Mutating a nanobody against a periplasmic protein

The target, a periplasmic protein: MEKKITLYIVALASVVSAIDAESVKVTDGIHAVKTGVEIDGVPFTSKRQALDAVELTAKFGLETVVCSQKRVVKLA

The starting nanobody, numbered sequentially along the chain: QVQLVESGGGLVQPGRSLRLSCAASGYISSIKIVAWYRQAPGKQRELVASIINELLTGYADSVKGRFTISRDNGKNTVYLQMNSLKPEDTAVYYCNVYSYKYWGQGTQVTVSS

Here is the predicted structure of the unmutated complex.
């Protein structure tokens, strides 16, 4: 049985800007990234936690964004 | 629920080093965002350093180049290495999960000749 989940990946803005533009769609500040594209960042299953990470990194002058990416996982 | 306990504080002379530890009572690998804060008498608690997983570290301007945050998932511990300590670093130091509202006792760091 397969289940689709959404990951919220916090990455440096520079990392995300290097991703092929055809693989990314921005809606309401979230960078939806095509499944299978590798993102060098910190994954969360909670959007709130990802937004908290962006807030925290901003306090230290780091520019980060939240990427969303759907994954298919097999359930045992 | 994971509890984080601070240790490693002490009284040291200016220019010396201390390493603070933040030990977890549960699996620290389930905690993605850990931060060190400090509070001097009569001042608001301030954010000092943070680590997000093992990838993103951040430091307050007053400690950049002197303090290093790291984590060792094998020991369930987050560290704050504090070098070149100054009297201004005197405070109670706390570690916590970012945005968690409950605080531990902290560990006192006193930098004085």
């Amino acid at each position: 049985m397969e289940k689709k989940i959404t990951l919220y990946i916090v990455a440096l803005a520079s990392v995300v800007s290097a991703i092929d533009a055809e693989s990314v769609k921005v809606t309401d500040g979230i960078h939806a990234v095509k499944t299978g594209v590798e993102i060098d960042g910190v994954p969360f299953t909670s959007k709130r936690q990802a937004l908290d990470a962006v807030e925290l990194t901003a306090k230290f002058g780091l520019e980060t964004v939240v990427c969303s990416q759907k994954r298919v996982v097999k359930l045992a | 629920q994971v509890q984080l306990v601070e240790s490693g504080g002490g009284l040291v002379q200016p220019g010396r080093s201390l390493r603070l530890s933040c030990a977890a009572s549960g699996y620290i690998s389930s905690i993605k965002i850990v931060a060190w804060y400090r509070q001097a008498p009569g001042k608001q608690r301030e954010l000092v350093a943070s680590i997000i997983n093992e990838l993103l570290t951040g430091y307050a301007d007053s400690v950049k180049g002197r303090f290093t945050i790291s984590r060792d998932n094998g020991k369930n511990t987050v560290y704050l290495q504090m070098n070149s300590l100054k009297p201004e670093d005197t405070a109670v130091y706390y570690c916590n999960v970012y945005s968690y509202k409950y605080w531990g006792q902290g560990t006192q760091v006193t930098v004085s000749s």

All structures and binding effects here were computed from a model's assessment of the interface, not measured.

Round 1. With Ser50Arg and Gly58Ile in the binder's CDR2, predicted affinity was far lower than for the starting design. Ser50 had sat against the target's Leu56 and Phe60, while Gly58 only grazed that phenylalanine. The variant could not be placed reliably, perhaps because two larger side chains crowded this hydrophobic patch.

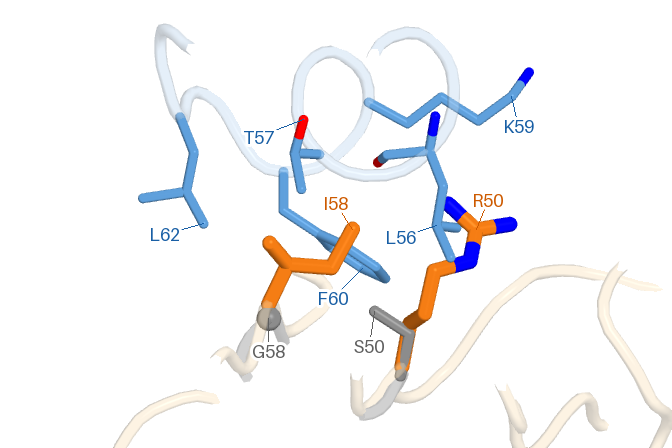
Ser50Arg and Gly58Ile overlaid on the earlier pose near target Leu56 and Phe60, with old side chains gray, new ones orange and target residues blue. Here and below, any dashes link polar atoms that lie close in one sampled model; the text goes by what most predictions agree on, which may be fewer bonds.

Round 2. Ile33Leu in CDR1 and Leu56Phe in CDR2 were together expected to help greatly, and became the running best. Leu33 kept contact with target Phe44 and Ala53 and added Asp52. The binder's Leu56 had only brushed target Thr57, whereas Phe56 lay against Val10, Ala11, Leu12, Val42, Thr57 and Leu62. A broad ring plausibly suited this mostly nonpolar surface, though neither mutation was tested alone.

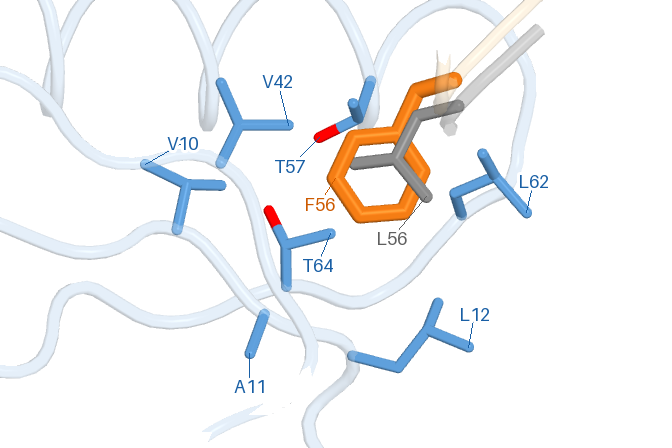
Leu56Phe among target Val10, Leu12, Val42, Thr57 and Leu62.

Round 3. Leu33Phe with Thr57Leu in CDR2 gave much lower predicted affinity than the running best. Phe33 retained the leucine's partners and also reached the target's Leu56, while binder position 57 skimmed target Leu62 both before and after. The contacts did not explain the loss.

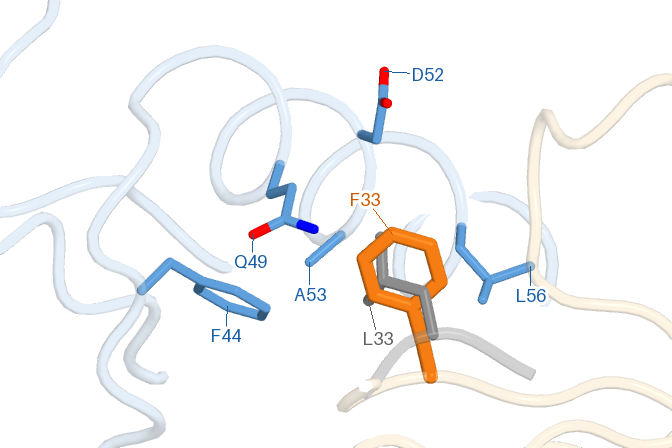
Leu33Phe beside target Phe44, Asp52, Ala53 and Leu56.

Round 4. Combining Leu33Ala and Phe56Leu was expected to hurt badly. No dependable pose emerged. Alanine probably could not span target Phe44, Asp52 and Ala53 as Leu33 had, and the binder simultaneously gave up the ring that covered the patch around target Val42.

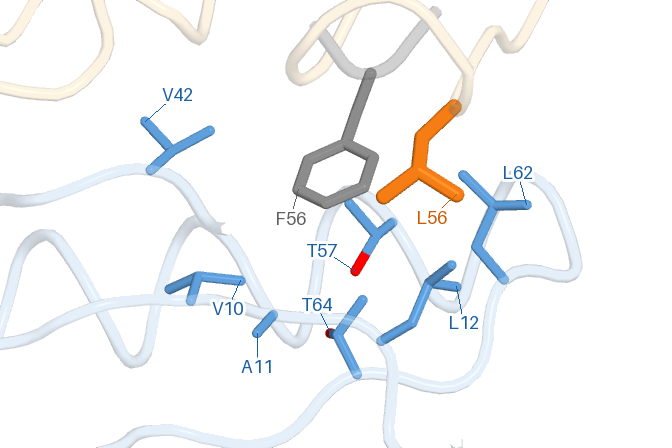
Phe56Leu near target Leu12, Val42 and Leu62.

Round 5. For Ile52Leu and Phe56Leu, both in CDR2, predicted affinity was far lower. The binder shifted, leaving its Leu56 against only target Leu12. Position 52 kept target Ala53 but traded Val42 and Leu56 for Thr57, and the binder's Leu55 came away from target Gly41 and Val42. Changing side-chain shape appeared to unsettle the loop even though both sites stayed hydrophobic.

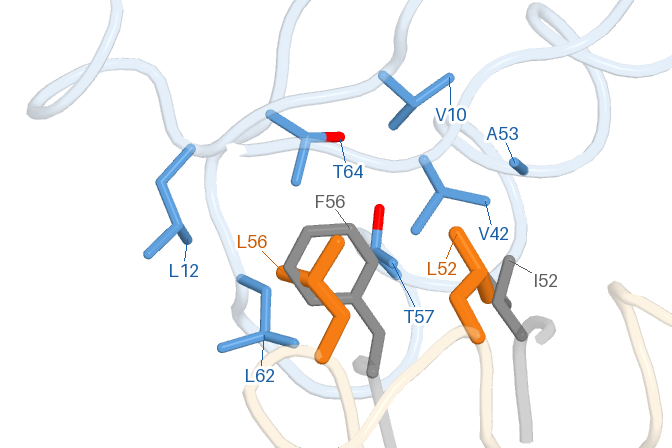
Phe56Leu and Ile52Leu with target Leu12, Val42, Ala53 and Thr57.

Round 6. In CDR3, Tyr98Trp plus Ser99Ile was expected to hurt severely. Tyr98 had rested on the target helix at Asp52, Glu55, Leu56 and Lys59, hydrogen bonding to Glu55, and Ser99 had lightly touched the two acids. The variant's placement was uncertain. Tryptophan lacks the tyrosine hydroxyl and isoleucine offers carboxylates no polar partner, so either could have contributed.

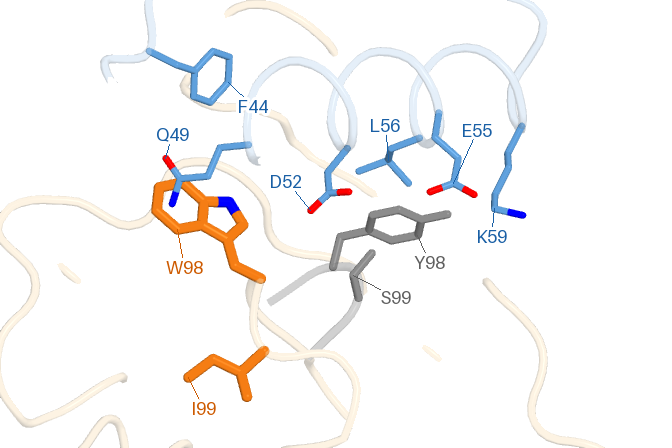
Tyr98Trp and Ser99Ile overlaid on the earlier pose by target Asp52, Glu55, Leu56 and Lys59.

Round 7. Predicted affinity was much lower with Tyr59Gly in CDR2 and Ser99Gly. Binder position 59 made only glancing contact with target Phe60 either way, and Gly99 lost the serine's faint contact with Asp52 and Glu55. Such small differences explained little, although two glycines might have loosened the binder's backbone.

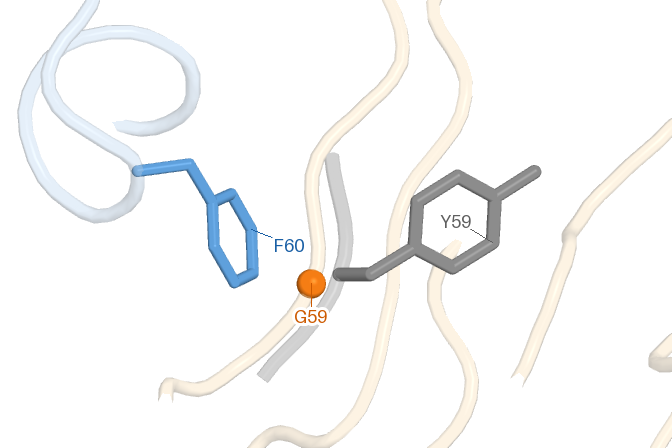
Tyr59Gly next to target Phe60.

Round 8. Lys32Glu in CDR1, paired with Phe56Ile, was expected to hurt a great deal. Lys32 had leaned on target Phe44 and hydrogen bonded to the backbone of Pro43. No convincing complex was found once its charge was reversed and the Phe56 ring was removed, and the two effects could not be separated.

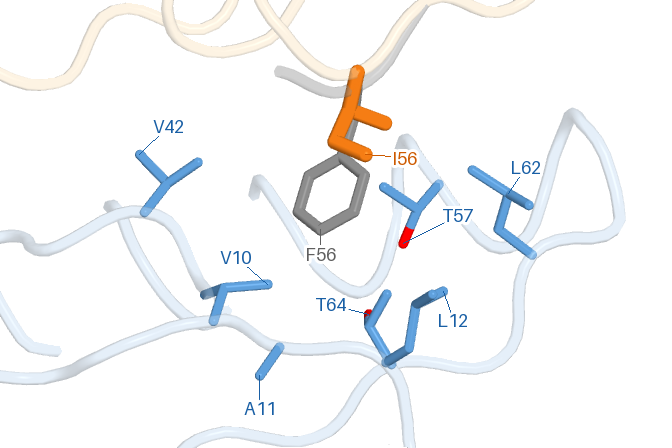
Phe56Ile overlaid on the earlier pose near target Leu12, Val42 and Leu62.

Round 9. Tyr59Arg and Tyr98Asn left predicted affinity far lower. The model could not settle on a binding position. Since Tyr59 had hardly met target Phe60, the likelier culprit was Asn98, which can hydrogen bond but lacks the reach and flat face that Tyr98 had presented to the target helix.

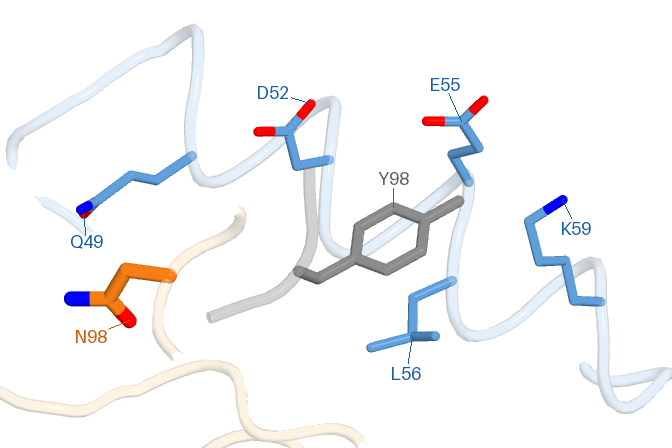
Tyr98Asn overlaid on the earlier pose near target Asp52, Glu55, Leu56 and Lys59.

Round 10. The CDR2 pair Ile52Thr and Leu55Pro was expected to hurt heavily. Ile52 had nestled against target Val42, Ala53 and Leu56, and Leu55 against Gly41 and Val42. The variant had no trustworthy pose. Threonine may have been too small and polar there, or proline may have distorted the loop.

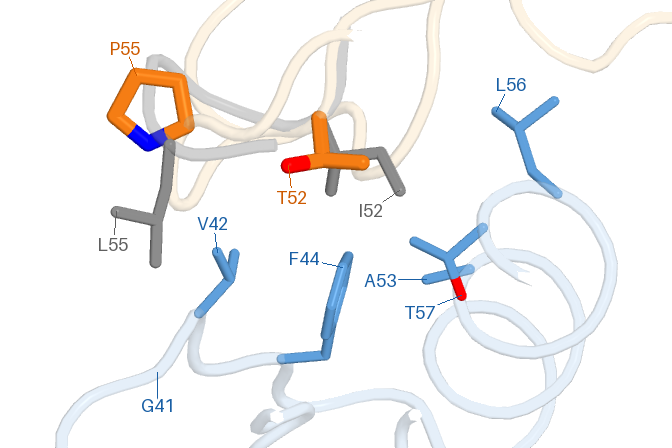
Ile52Thr and Leu55Pro overlaid on the earlier pose by target Gly41, Val42, Ala53 and Leu56.

Round 11. With Leu55Ile and Phe56Leu, predicted affinity was lower, though less drastically. Ile55 lost target Gly41 and scarcely reached Val42, and the binder's Leu56 held on to Val42 alone. Every variant that gave up Phe56 had fared worse, which suggested that the ring mattered, although each carried a second mutation.

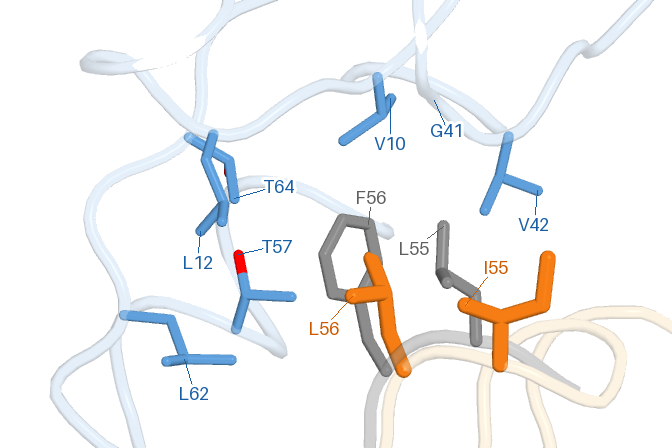
Phe56Leu and Leu55Ile near target Gly41, Val42 and Leu62.

Round 12. Gly58Pro and Ser99Lys were expected to help, and both joined the running best. Pro58 sat against target Phe60, which glycine had only grazed, and Lys99 turned a marginal contact into salt bridges with target Asp52 and Glu55. Framework Leu47 gained contact with target Leu56, while Lys32 lost its hydrogen bond and Ile52 left target Val42 and Ala53. Charge pairing and closer packing plausibly outweighed those losses.

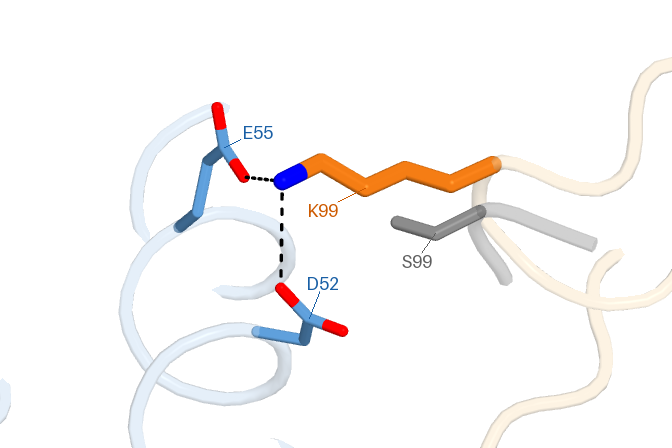
Ser99Lys with target Asp52 and Glu55.

Round 13. Ser50Leu together with Asn53Met in CDR2 gave far lower predicted affinity, and no reliable pose. Asn53 had contacted target Val42 and Phe44 and hydrogen bonded to the Pro43 backbone, a bond methionine's side chain cannot donate. Leucine may also have been too large for Ser50's place against target Leu56 and Phe60.

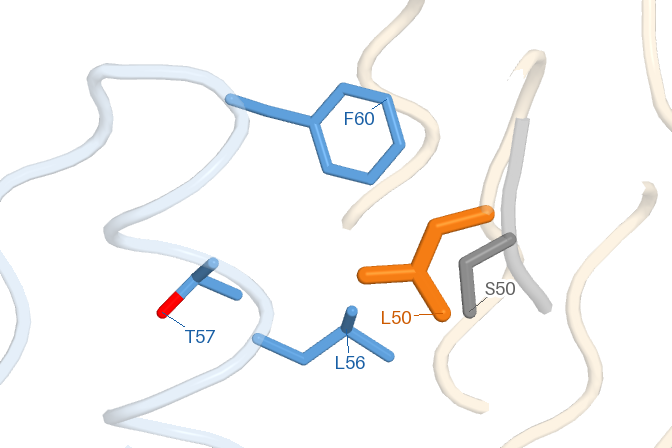
Ser50Leu near target Leu56, Thr57 and Phe60.

Round 14. Pro58Ala and Tyr98Pro were expected to hurt considerably. The variant could not be positioned with confidence. Alanine offered target Phe60 less surface than proline, while Pro98 removed the ring and hydroxyl that had engaged the helix around target Glu55, and may have bent CDR3.

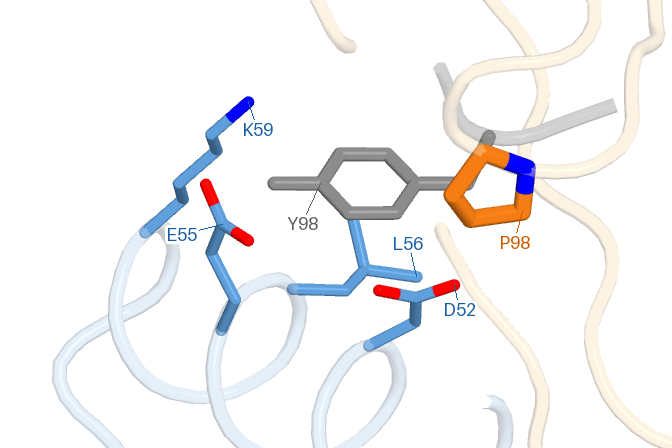
Tyr98Pro beside target Asp52, Glu55, Leu56 and Lys59.

Round 15. Predicted affinity was far lower for Lys32Asp with Ser50Val. The shorter Asp32 only skimmed target Phe44 and Gln49, where lysine had packed. Val50 kept the serine's partners, and the binder's Leu33 and Ile52 even gained contacts, so contacts alone did not account for the drop. An acid at 32 or extra bulk at 50 remained possible causes.

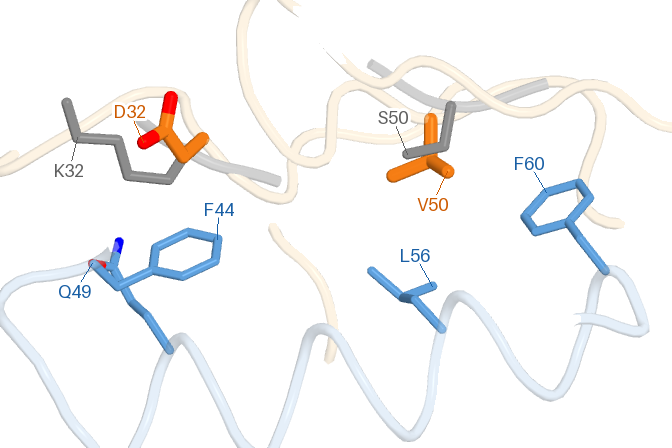
Ser50Val and Lys32Asp with target Phe44, Gln49, Leu56 and Phe60.

Round 16. Ile52Tyr plus Asn53Arg was expected to hurt sharply. Ile52 had been lying against target Phe44 and Leu56, with Asn53 bonded to the Pro43 backbone. No credible pose resulted, possibly because this part of CDR2 sat too close to the target for such long side chains.

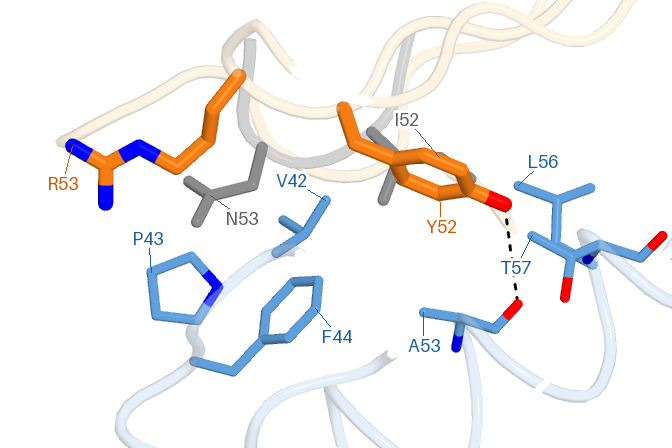
Ile52Tyr and Asn53Arg near target Val42, Pro43, Phe44 and Leu56.

Round 17. With Ile31Glu in CDR1 and Leu55Asp, predicted affinity was higher, and the pair entered the running best. Ile31 had made no lasting contact, but Glu31 lay against target Phe44 and Thr45 and hydrogen bonded to Thr45's side chain and backbone. Asp55 let go of target Val42, and Lys32 of Phe44. Ile52 exchanged target Leu56 for Val42 and Thr57, while Leu33 picked up that leucine. The new polar anchor was the likelier source of the gain, though it was not isolated.

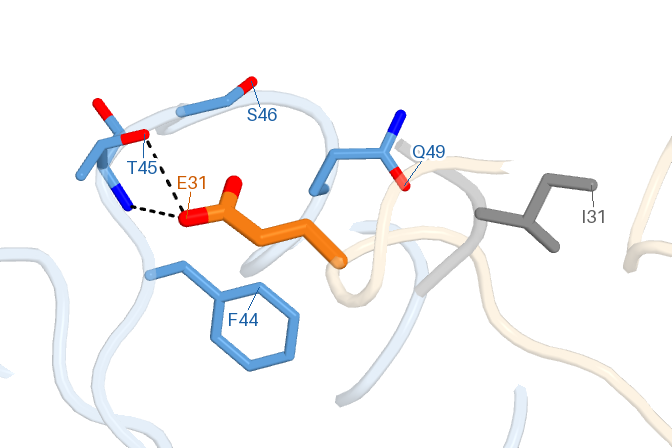
Ile31Glu by target Phe44, Thr45 and Ser46, with the old binder overlaid on the new pose.

The best design overall carried Ile31Glu, Ile33Leu, Leu55Asp, Leu56Phe, Gly58Pro and Ser99Lys. Its interface was modelled with confidence, and its predicted affinity was far higher than the starting nanobody's.

The final sequence: QVQLVESGGGLVQPGRSLRLSCAASGYISSEKLVAWYRQAPGKQRELVASIINEDFTPYADSVKGRFTISRDNGKNTVYLQMNSLKPEDTAVYYCNVYKYKYWGQGTQVTVSS

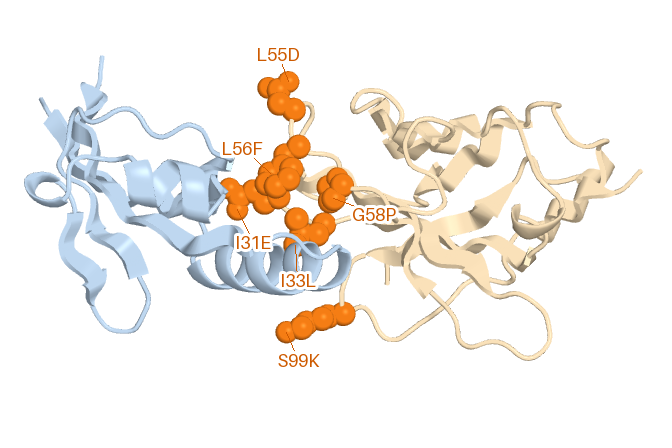
The final complex, with the target pale blue, the binder pale orange and side chains that differ from the start as orange spheres.

For this target, the predictions favored a nonpolar core with polar anchors around it. In the binder, that meant an aromatic Phe56 over target Val42, Thr57 and Leu62, medium-sized aliphatic Leu33 and Ile52 against target Phe44, and Leu47, a small Ser50 and Pro58 around target Phe60. Tyr98 supplied a ring and a hydrogen bond to the target helix, Lys99 a positive charge for target Asp52 and Glu55, and Glu31 an acceptor for target Thr45.

The predictions disfavored larger residues at binder position 50, acids at 32, and replacements for Leu33, Ile52, Asn53, Phe56 or Tyr98. All mutations came in pairs, so these preferences were inferences rather than individually tested rules.